The target was a fungal lipase-type domain-containing protein from Diaporthales.

Target sequence: MKIFPALLFLAPAFAALAPPPGNTPIHAIEPGHTVTEPPQVEARGVGVNSEEFSNFKLYAQYAGASYCNPVAGKPVYCRGDICPAGRGSNATILSTFHGIETDVRGFIVADSTAQEIVVSVRGSMSLVSWIGDVIWAHESSSICEGCWAHFGFLYAYHEIASSVNTSLASAIRLFPSYKITVTGHSLGGAVATLLGMHVRDAGHDADIYTYGSPRVGNEALARHITNQPGSNYRVTHLADAVARLPPMQLGFRHTSPEYWLGDGHPRTVDYDAADVVVCKGYYNADCNSGAPWWLVDLTSHFYYLVAISHCGEDTARLSLDAVAGAADGPVNGTTATNSTTEGLDPAVADNVAMQAKLDQAYASALAAAEGEVAVVF

Starting minibinder sequence: MFFKYVKDLAEEIMDNDYTKKEIRKLYDKSVEDFKKDFFKEYDKDDPLNKEFLEFLLNFMKKIFKDVL

The two are predicted to dock like this:
């Protein structure tokens, strides 16, 4: 005889992945923000300085290198423009780390040209289905009062925390004058944000550079990270859908400021410092999050000053492209260059648009049901 | 490994007609078995691994709160 109450316990978790009916405006607006308070957006052409922009490009390349199967004891290797130019043996990988359950990965490198220790975090696609938009859990932590983060990003952070702490301590002893930078793209950017926060809490001066990072936690967490010593460079691109998840209606907020690459087309990488739009605040509808749900795209997610996630494409495919570099046939433009980052199948593009639409409807219904913790498995 | 423990416990509870006391015993057993497997992979003397275990166990408690 089956226990009906136990079935109901787990069924609601799976039902929470379905679009809920109805709308209720419980907290569409953060405390301290009003509908009539416009987000701060600097005028177009008010950019970043040349040093900041050069660093945006450098750490986009380090974030991209995490996709390139890094090997401890070897230089950072990558293909084309996704590697820090001219580093070679001056960027030696000190260690790698791997979270087994989440498949989060990354490396720690000593860059003797920049005189920096760089921690680069790679996200994983295996997390997407179970850390989706419905689970948010936090611990009341000694780090900050009232702070919480997405359960999946905390899980990934916790899996790598001991390994990274040990390896980073060793790197600091070897290179005590080097600066520390933590970087990541996509889900790796979210984990890099949490990791950078903990590195700062341990007493190290660390900068955080992220590219297409989703929202990590609540406003209290975002305020804490923003106000820690060290700089926060959260880069976004056009209508990148990933940077809008989880939705703000679930209480998620971004760190401030946002550095938005808001011009060109989804594959544009050729930006200047003056092209960067700076949006301030933990909610700002004038940068990436200003796009309607039907204009969000995934292509922009894979182009952050470089083709940031293209590393690890089939070596044979790249060799064919090189041979066919003057190509007269379909290889030249249509087929073997497709990666997880390009050439979206129309069905995939429709899925992304549907998820963004469902996410907006879901966020509205969850805001109506606030005060309940939705746990999904 | 963590989600396997959660799934296996949830299915055992759902597929059978246990009392609350019996469910508590199953839960406590699952937690103890999970801790043993966890410490095969993670050094038990590292405070960061203790933090990780606490995080996982708090989440498991939230999942099973209403049947315990």
């Amino acid at each position: 005889m089956k226990i009906f109450p136990a079935l109901l316990f787990l069924a609601p978790a799976f039902a929470a992945l379905a679009p809920p009916p109805g709308n209720t405006p419980i907290h569409a607006i953060e405390p301290g923000h009003t509908v009539t308070e416009p987000p701060q957006v600097e005028a177009r052409g008010v950019g970043v300085n040349s040093e900041e922009f050069s660093n945006f490009k450098l750490y986009a390349q380090y974030a991209g290198a995490s996709y390139c199967n890094p090997v401890a004891g070897k230089p950072v290797y990558c293909r084309g423009d996704i590697c820090p130019a001219g580093r070679g043996s001056n960027a030696t990988i000190l260690s790698t780390f791997h979270g087994i359950e989440t498949d989060v990965r990354g490396f720690i490198v000593a860059d003797s040209t920049a005189q920096e220790i760089v921690v680069s975090v790679r996200g994983s696609m295996s997390l997407v289905s179970w850390i989706g938009d419905v689970i948010w859990a936090h611990e009341s932590s000694s780090i900050c009062e009232g702070c919480w983060a997405h359960f999946g990003f905390l899980y990934a952070y916790h899996e790598i925390a001991s390994s990274v702490n040990t390896s980073l301590a060793s790197a600091i002893r070897l290179f005590p004058s080097y600066k520390i930078t933590v970087t990541g793209h996509s889900l790796g950017g979210a984990v890099a944000t949490l990791l950078g926060m903990h590195v700062r809490d341990a007493g190290h001066d660390a900068d955080i550079y992220t590219y297409g990072s989703p929202r990590v936690g609540n406003e209290a967490l975002a305020r804490h990270i923003t106000n820690q010593p060290g700089s926060n460079y959260r880069v976004t691109h056009l209508a990148d859908a990933v940077a809008r998840l989880p939705p703000m209606q679930l209480g998620f907020r971004h760190t401030s400021p946002e550095y938005w690459l808001g011009d060109g087309h989804p594959r544009t990488v050729d930006y200047d410092a003056a092209d960067v739009v700076v949006c301030k605040g933990y909610y700002n509808a004038d940068c990436n999050s200003g796009a309607p749900w039907w204009l969000v795209d995934l292509t922009s997610h894979f182009y952050y000053l470089v083709a940031i996630s293209h590393c690890g494409e089939d070596t044979a495919r790249l060799s064919l492209d090189a041979v066919a570099g003057a190509a007269d046939g379909p290889v030249n433009g249509t087929t073997a260059t497709n990666s997880t980052t390009e050439g979206l199948d129309p069905a995939v593009a429709d899925n992304v648009a549907m998820q963004a639409k469902l996410d907006q409807a879901y966020a509205s219904a969850l805001a109506a049901a606030e005060g309940e913790v939705a746990v999904v498995f | 490994m963590f989600f396997k423990y959660v799934k296996d416990l949830a299915e055992e509870i759902m597929d059978n007609d246990y009392t609350k006391k019996e469910i508590r015993k199953l839960y406590d057993k699952s937690v103890e078995d999970f801790k043993k497997d966890f410490f095969k992979e993670y050094d038990k003397d590292d405070p960061l691994n203790k933090e990780f275990l606490e995080f996982l166990l708090n989440f498991m408690k939230k999942i099973f709160k209403d049947v315990l």

The structures described here were computed rather than measured, so every effect on binding should be read as a prediction.

## Trial 1: Asp17 and Leu56

The binder changes Asp17→Ala and Leu56→Phe, made together, were strongly disfavored by the calculation. Asp17 lay in a loop and had no lasting contact with the target, whereas Leu56, in helix 3, rested against target Tyr155. The variant could not be placed on the target with confidence, so its new contacts were unknown.

Phenylalanine is larger and more rigid than leucine and may have crowded the tyrosine, although an effect of the loop change could not be excluded. The starting design remained the parent, meaning the best design so far and the basis of the next trial.

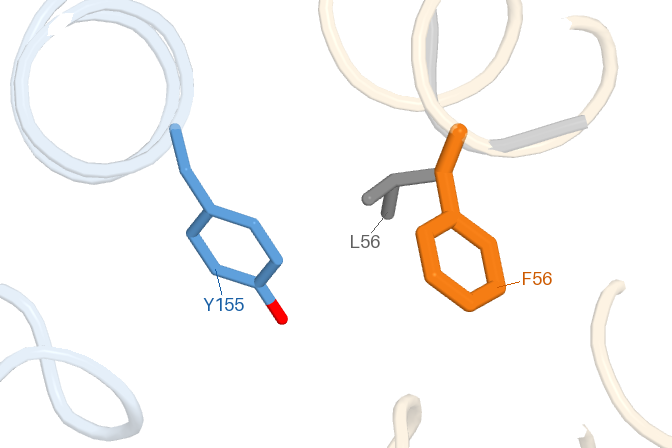
Leu56→Phe beside target Tyr155, with the variant laid onto the parent's pose, the old side chain in gray, the new one in orange and the target residue in blue. These views use one predicted model apiece and draw its polar contacts as dashes; the text goes by what most predictions agree on, which may be fewer bonds.

## Trial 2: Phe52

Phe52→Tyr, in the binder's helix 3, was predicted to improve binding. The phenylalanine had lain against target Tyr155, His158 and Glu159, and the tyrosine kept the same partners. The binder shifted, however, bringing its Phe3 against target Leu10 and its Met14 against target Met1.

Tyrosine preserves the aromatic ring and adds a hydroxyl, a plausible match for a partly polar surface. No new hydrogen bond appeared, so the gain may have come from the repositioning rather than from the hydroxyl directly. This variant became the parent.

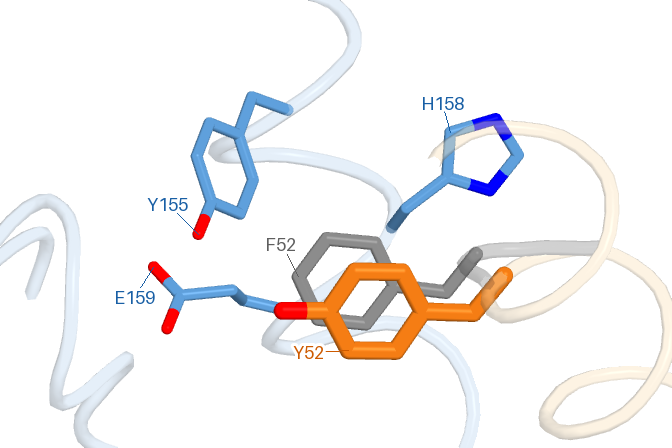
Phe52→Tyr with target Tyr155, His158 and Glu159.

## Trial 3: Ile13 and Lys62

With Ile13→Gln and Lys62→Glu in the binder, the modelled interface deteriorated sharply. In the parent, Ile13 of helix 1 made a nonpolar contact with target Phe4, and Lys62 of helix 3 lay along target Glu139 and formed a salt bridge with it. No reliable bound arrangement emerged for the variant.

Either change could have been responsible. Glutamine offered a polar amide to a hydrophobic ring, while glutamate turned a pair of opposite charges into a pair of like ones. Neither was kept.

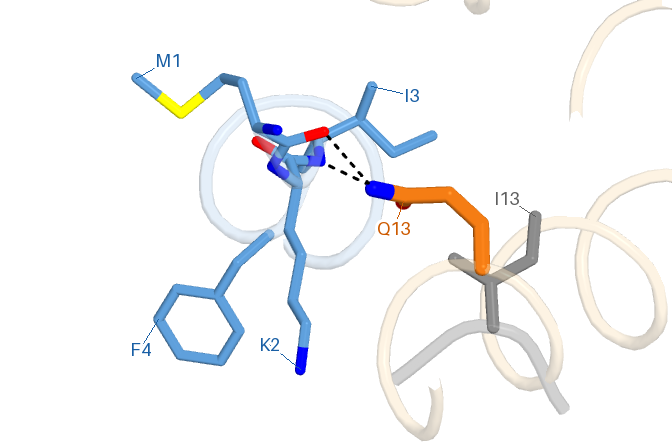
Ile13→Gln near target Met1, Lys2, Ile3 and Phe4.

## Trial 4: Phe55 and Asp66

Phe55→Thr and Asp66→Ala, both in the binder's helix 3, were together predicted to impair binding severely. The ring of Phe55 had been nestled among target Glu139, Phe151, Leu154, Tyr155 and His158, while Asp66 only grazed target Pro5. After the changes, the binder's position on the target was uncertain.

A short, polar, β-branched threonine is a poor substitute for a ring in a largely aromatic hollow, and it is also less suited to a helix. The loss of Phe55 was thus the likelier cause, though this trial did not separate the two changes. The parent was retained.

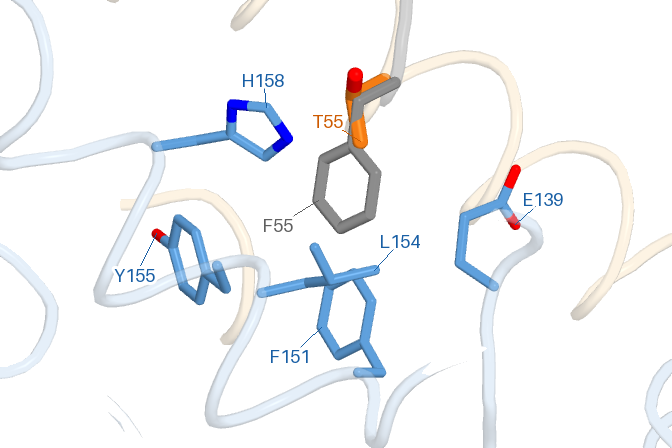
Phe55→Thr among target Glu139, Phe151, Leu154, Tyr155 and His158.

## Trial 5: Lys7 and Leu48

The binder changes Lys7→Asn and Leu48→Tyr were jointly favored by the calculation. Lys7, in helix 1, had lacked a regular partner, but the asparagine reached target Phe4. In helix 3, Tyr48 covered the same target residues as the leucine had: Ala161, Ser162 and Asn165. A flat ring with a polar tip may suit this patch of small and polar side chains.

The binder also moved. Its Phe3 exchanged target Leu10 for Ile3, its Met14 left target Met1 for Ala6 and Phe9, and its Ile63 lost touch with target Ala6. The benefit could not be assigned to either change alone, and both were carried forward.

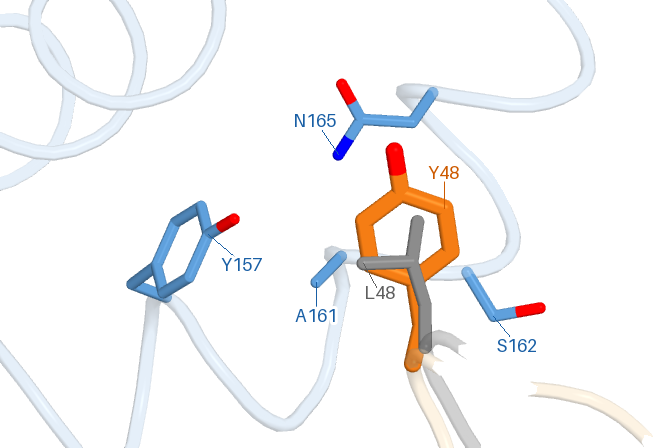
Leu48→Tyr with target Tyr157, Ala161, Ser162 and Asn165.

## Trial 6: Phe59

Phe59→Gly, in the binder's helix 3, was predicted to diminish binding greatly. The phenylalanine had leaned on target Ile135 and Phe151, and the glycine variant yielded no dependable model of the complex.

Glycine removes the whole side chain and makes the backbone more flexible. The result could therefore have reflected lost nonpolar contact, a loosened helix or both, and it did not establish that a ring was required here. The change was discarded.

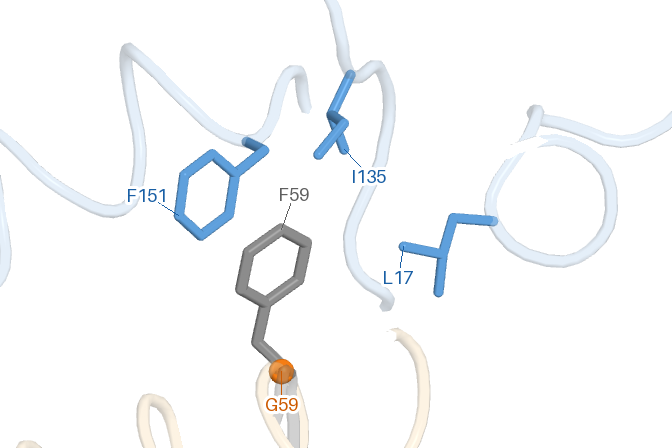
Phe59→Gly laid onto the parent's pose, with target Leu17, Ile135 and Phe151.

## Trial 7: Tyr52

When Tyr52→Phe restored the binder's original residue, the modelled interface improved. The ring still met target Tyr155, His158 and Glu159. Nearby in helix 3, binder Glu51 gained a contact with target His158, and binder Phe59 gained one with target Glu139.

The opposite change had been favored in trial 2, but the parent had since acquired Asn7 and Tyr48 and shifted on the target. The preference between the two rings apparently depended on that context, since their own unchanged contacts did not explain it. Phe52 passed into the new parent.

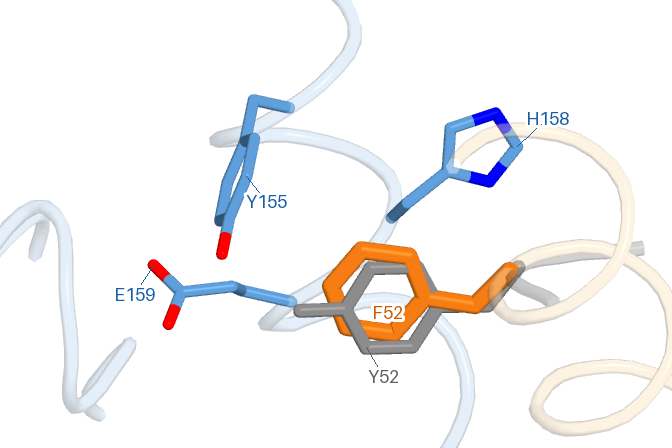
Tyr52→Phe with target Tyr155, His158 and Glu159.

## Trial 8: Phe52 and Phe55

Combining Phe52→Ile with Phe55→Met in the binder was heavily disfavored by the calculation. The two rings, about a helical turn apart, had shared target Tyr155 and His158. Phe52 also reached target Glu159, and Phe55 reached target Glu139, Phe151 and Leu154. The variant had no well-defined position on the target.

Both replacements were hydrophobic, which suggested that nonpolar character alone was insufficient and that the size or flat shape of a ring mattered at one or both positions. The parent kept its phenylalanines.

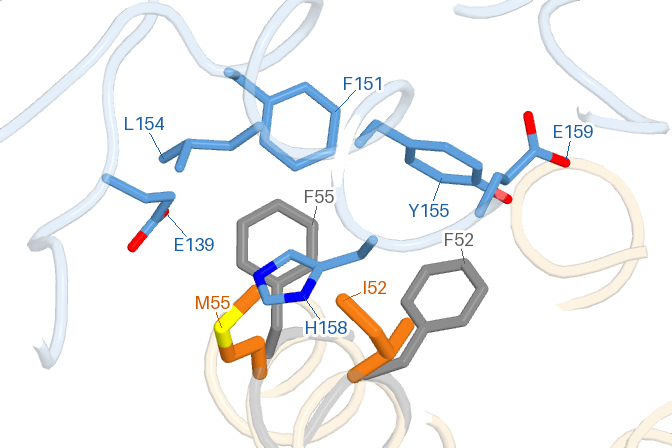
Phe52→Ile and Phe55→Met laid onto the parent's pose, with target Glu139, Phe151, Leu154, Tyr155, His158 and Glu159.

## Trial 9: Phe55

The single binder change Phe55→Gly was predicted to impair binding drastically. It removed the side chain that had filled the space between target Glu139, Phe151, Leu154, Tyr155 and His158, and the resulting complex could not be modelled with confidence.

This time the effect belonged to position 55 alone. Glycine may have weakened the helix, but the variants carrying threonine or helix-friendly methionine had also fared badly, albeit with a second change each. Loss of the ring was the simplest explanation common to all three, and Phe55 stayed.

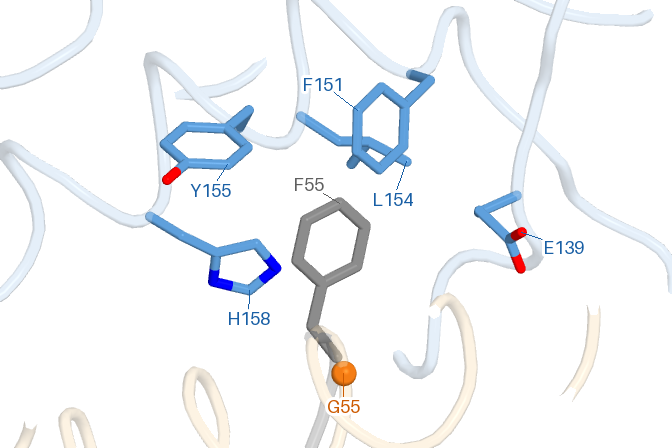
Phe55→Gly laid onto the parent's pose, with target Glu139, Phe151, Leu154, Tyr155 and His158.

## Trial 10: Ile63

Ile63→Met, toward the end of the binder's helix 3, left predicted binding essentially unchanged. Isoleucine had touched target Leu7 and Phe14, whereas methionine touched only Leu7.

A flexible hydrophobic side chain seemed to serve about as well as a branched one here, and the contact with target Phe14 appeared dispensable. With no clear advantage, the change was not adopted.

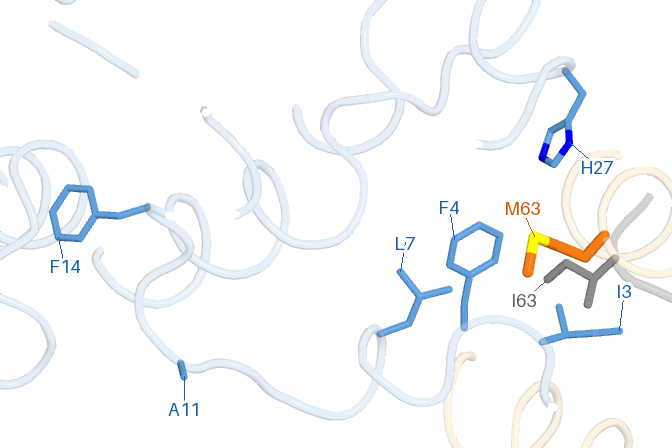
Ile63→Met with target Ile3, Phe4, Leu7, Ala11, Phe14 and His27.

## Trial 11: Tyr48

Tyr48→Asp in the binder was predicted to diminish binding. The tyrosine had spread across target Ala161, Ser162 and Asn165. Aspartate still touched the first two and replaced the packing against Asn165 with a hydrogen bond.

That bond apparently did not make up for the lost ring. A carboxylate covers less surface and is costly to withdraw from water, so gaining a polar contact need not bring a net benefit. Tyr48 remained in the parent.

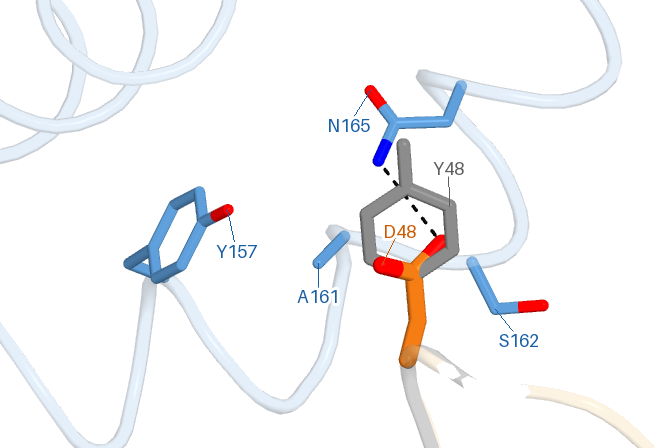
Tyr48→Asp with target Tyr157, Ala161, Ser162 and Asn165.

## Trial 12: Asn49

After Asn49→Leu, early in the binder's helix 3, the modelled interface deteriorated severely. The asparagine had made only glancing contact with target Ser162, yet the leucine variant could not be reliably positioned.

So slight a contact did not explain so large an effect. Asparagine may have supported the local shape of the binder, or leucine may have been too bulky for the space. The parent was left as it was.

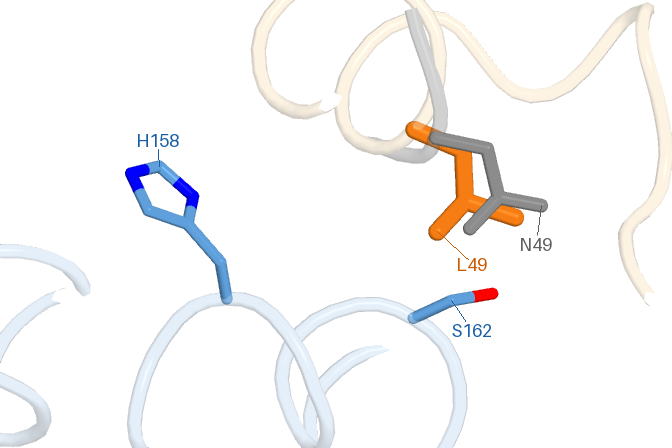
Asn49→Leu laid onto the parent's pose, with target His158 and Ser162.

## Trial 13: Met14 and Phe59

Together, the binder changes Met14→Glu and Phe59→Ala were predicted to boost binding. Met14, in helix 1, had rested against target Ala6 and Phe9. The glutamate instead lay against target Lys2 and formed a hydrogen bond to the backbone of target Ile3. Phe59 had contacted target Phe14, Glu139 and Phe151, of which alanine retained only Phe151. As the binder shifted, its Ala10 met target Phe4, while its Phe3 parted from target Ile3 and its Ile63 from target Phe14.

A carboxylate is a good acceptor for an exposed backbone amide and may have helped hold the target's N-terminal segment. Alanine, unlike the glycine of trial 6, supports a helix and keeps a methyl group for packing, which may explain why the ring could be spared here. Neither change was tested alone, and both entered the parent.

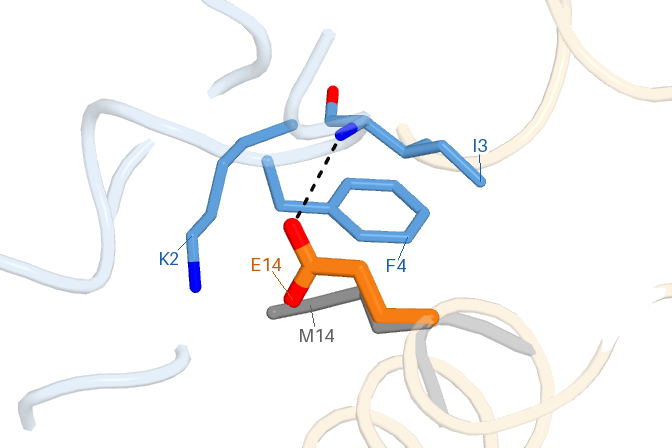
Met14→Glu with target Lys2, Ile3 and Phe4, the earlier binder laid onto the new pose.

## Trial 14: Ala59 and Lys62

Ala59→Gln and Lys62→Leu, both in the binder's helix 3, were strongly disfavored by the calculation as a pair. Ala59 had sat against target Phe151, and Lys62 by then only brushed target His138 and Glu139. No trustworthy placement was found for the variant.

Glutamine may have put a long polar group where a nonpolar one fitted better, and leucine removed a positive charge near an acidic target residue. Their effects could not be separated, and neither change was kept.

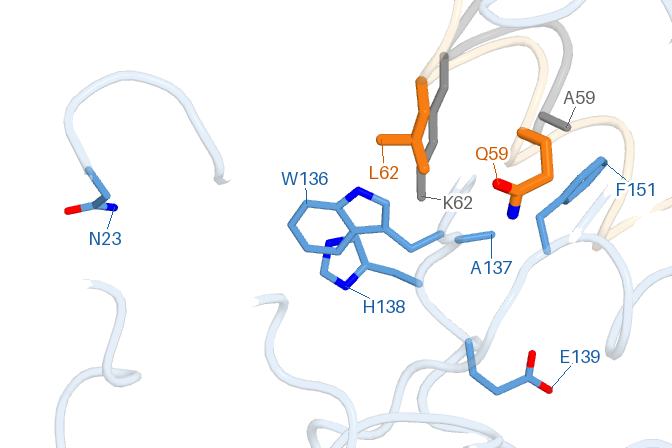
Ala59→Gln and Lys62→Leu with target Asn23, Trp136, Ala137, His138, Glu139 and Phe151.

## The final design and the target's preferences

The best design overall came from trial 13. It differed from the start by Lys7→Asn, Met14→Glu, Leu48→Tyr and Phe59→Ala. The calculation favored it over the starting design by a wide margin, and its interface was modelled with confidence.

Final sequence: MFFKYVNDLAEEIEDNDYTKKEIRKLYDKSVEDFKKDFFKEYDKDDPYNKEFLEFLLNAMKKIFKDVL

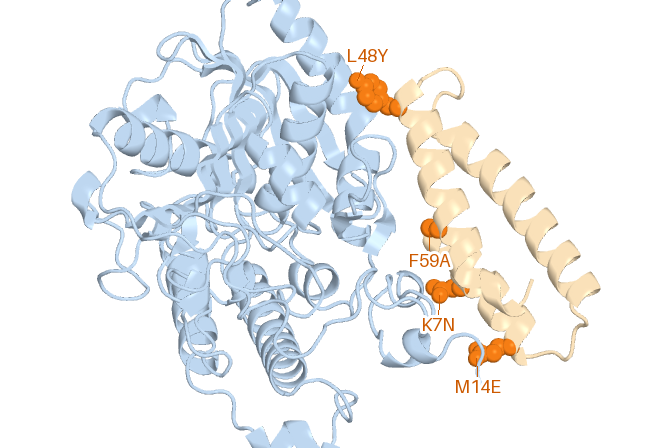
The whole final complex, with the target in pale blue, the binder in pale orange and the side chains that differ from the start as orange spheres.

The predictions favored an aromatic core on the binder's helix 3, set against the target helix bearing Phe151, Leu154, Tyr155 and His158. This meant phenylalanine at binder position 55 and a ring at 52, where phenylalanine was preferred in the later context. Binder Phe2, Phe3 and Leu56 further enclosed target Tyr155. On either side of this core, the best design had a broad tyrosine at 48 and a small, helix-forming alanine at 59, while position 63 accepted isoleucine or methionine. Hydrogen bonds joined binder Glu14 to the backbone of target Ile3, binder Asp46 to target Ser162, and the backbone of binder Met1 to target Glu101, although the last two were never probed.

The calculations argued against glycine at binder positions 55 and 59, leucine at 49 and, less strongly, aspartate at 48. On the weaker evidence of paired changes, they also discouraged nonaromatic residues at 52 and 55, phenylalanine at 56, glutamine at 13 or 59, and removal of the positive charge at 62.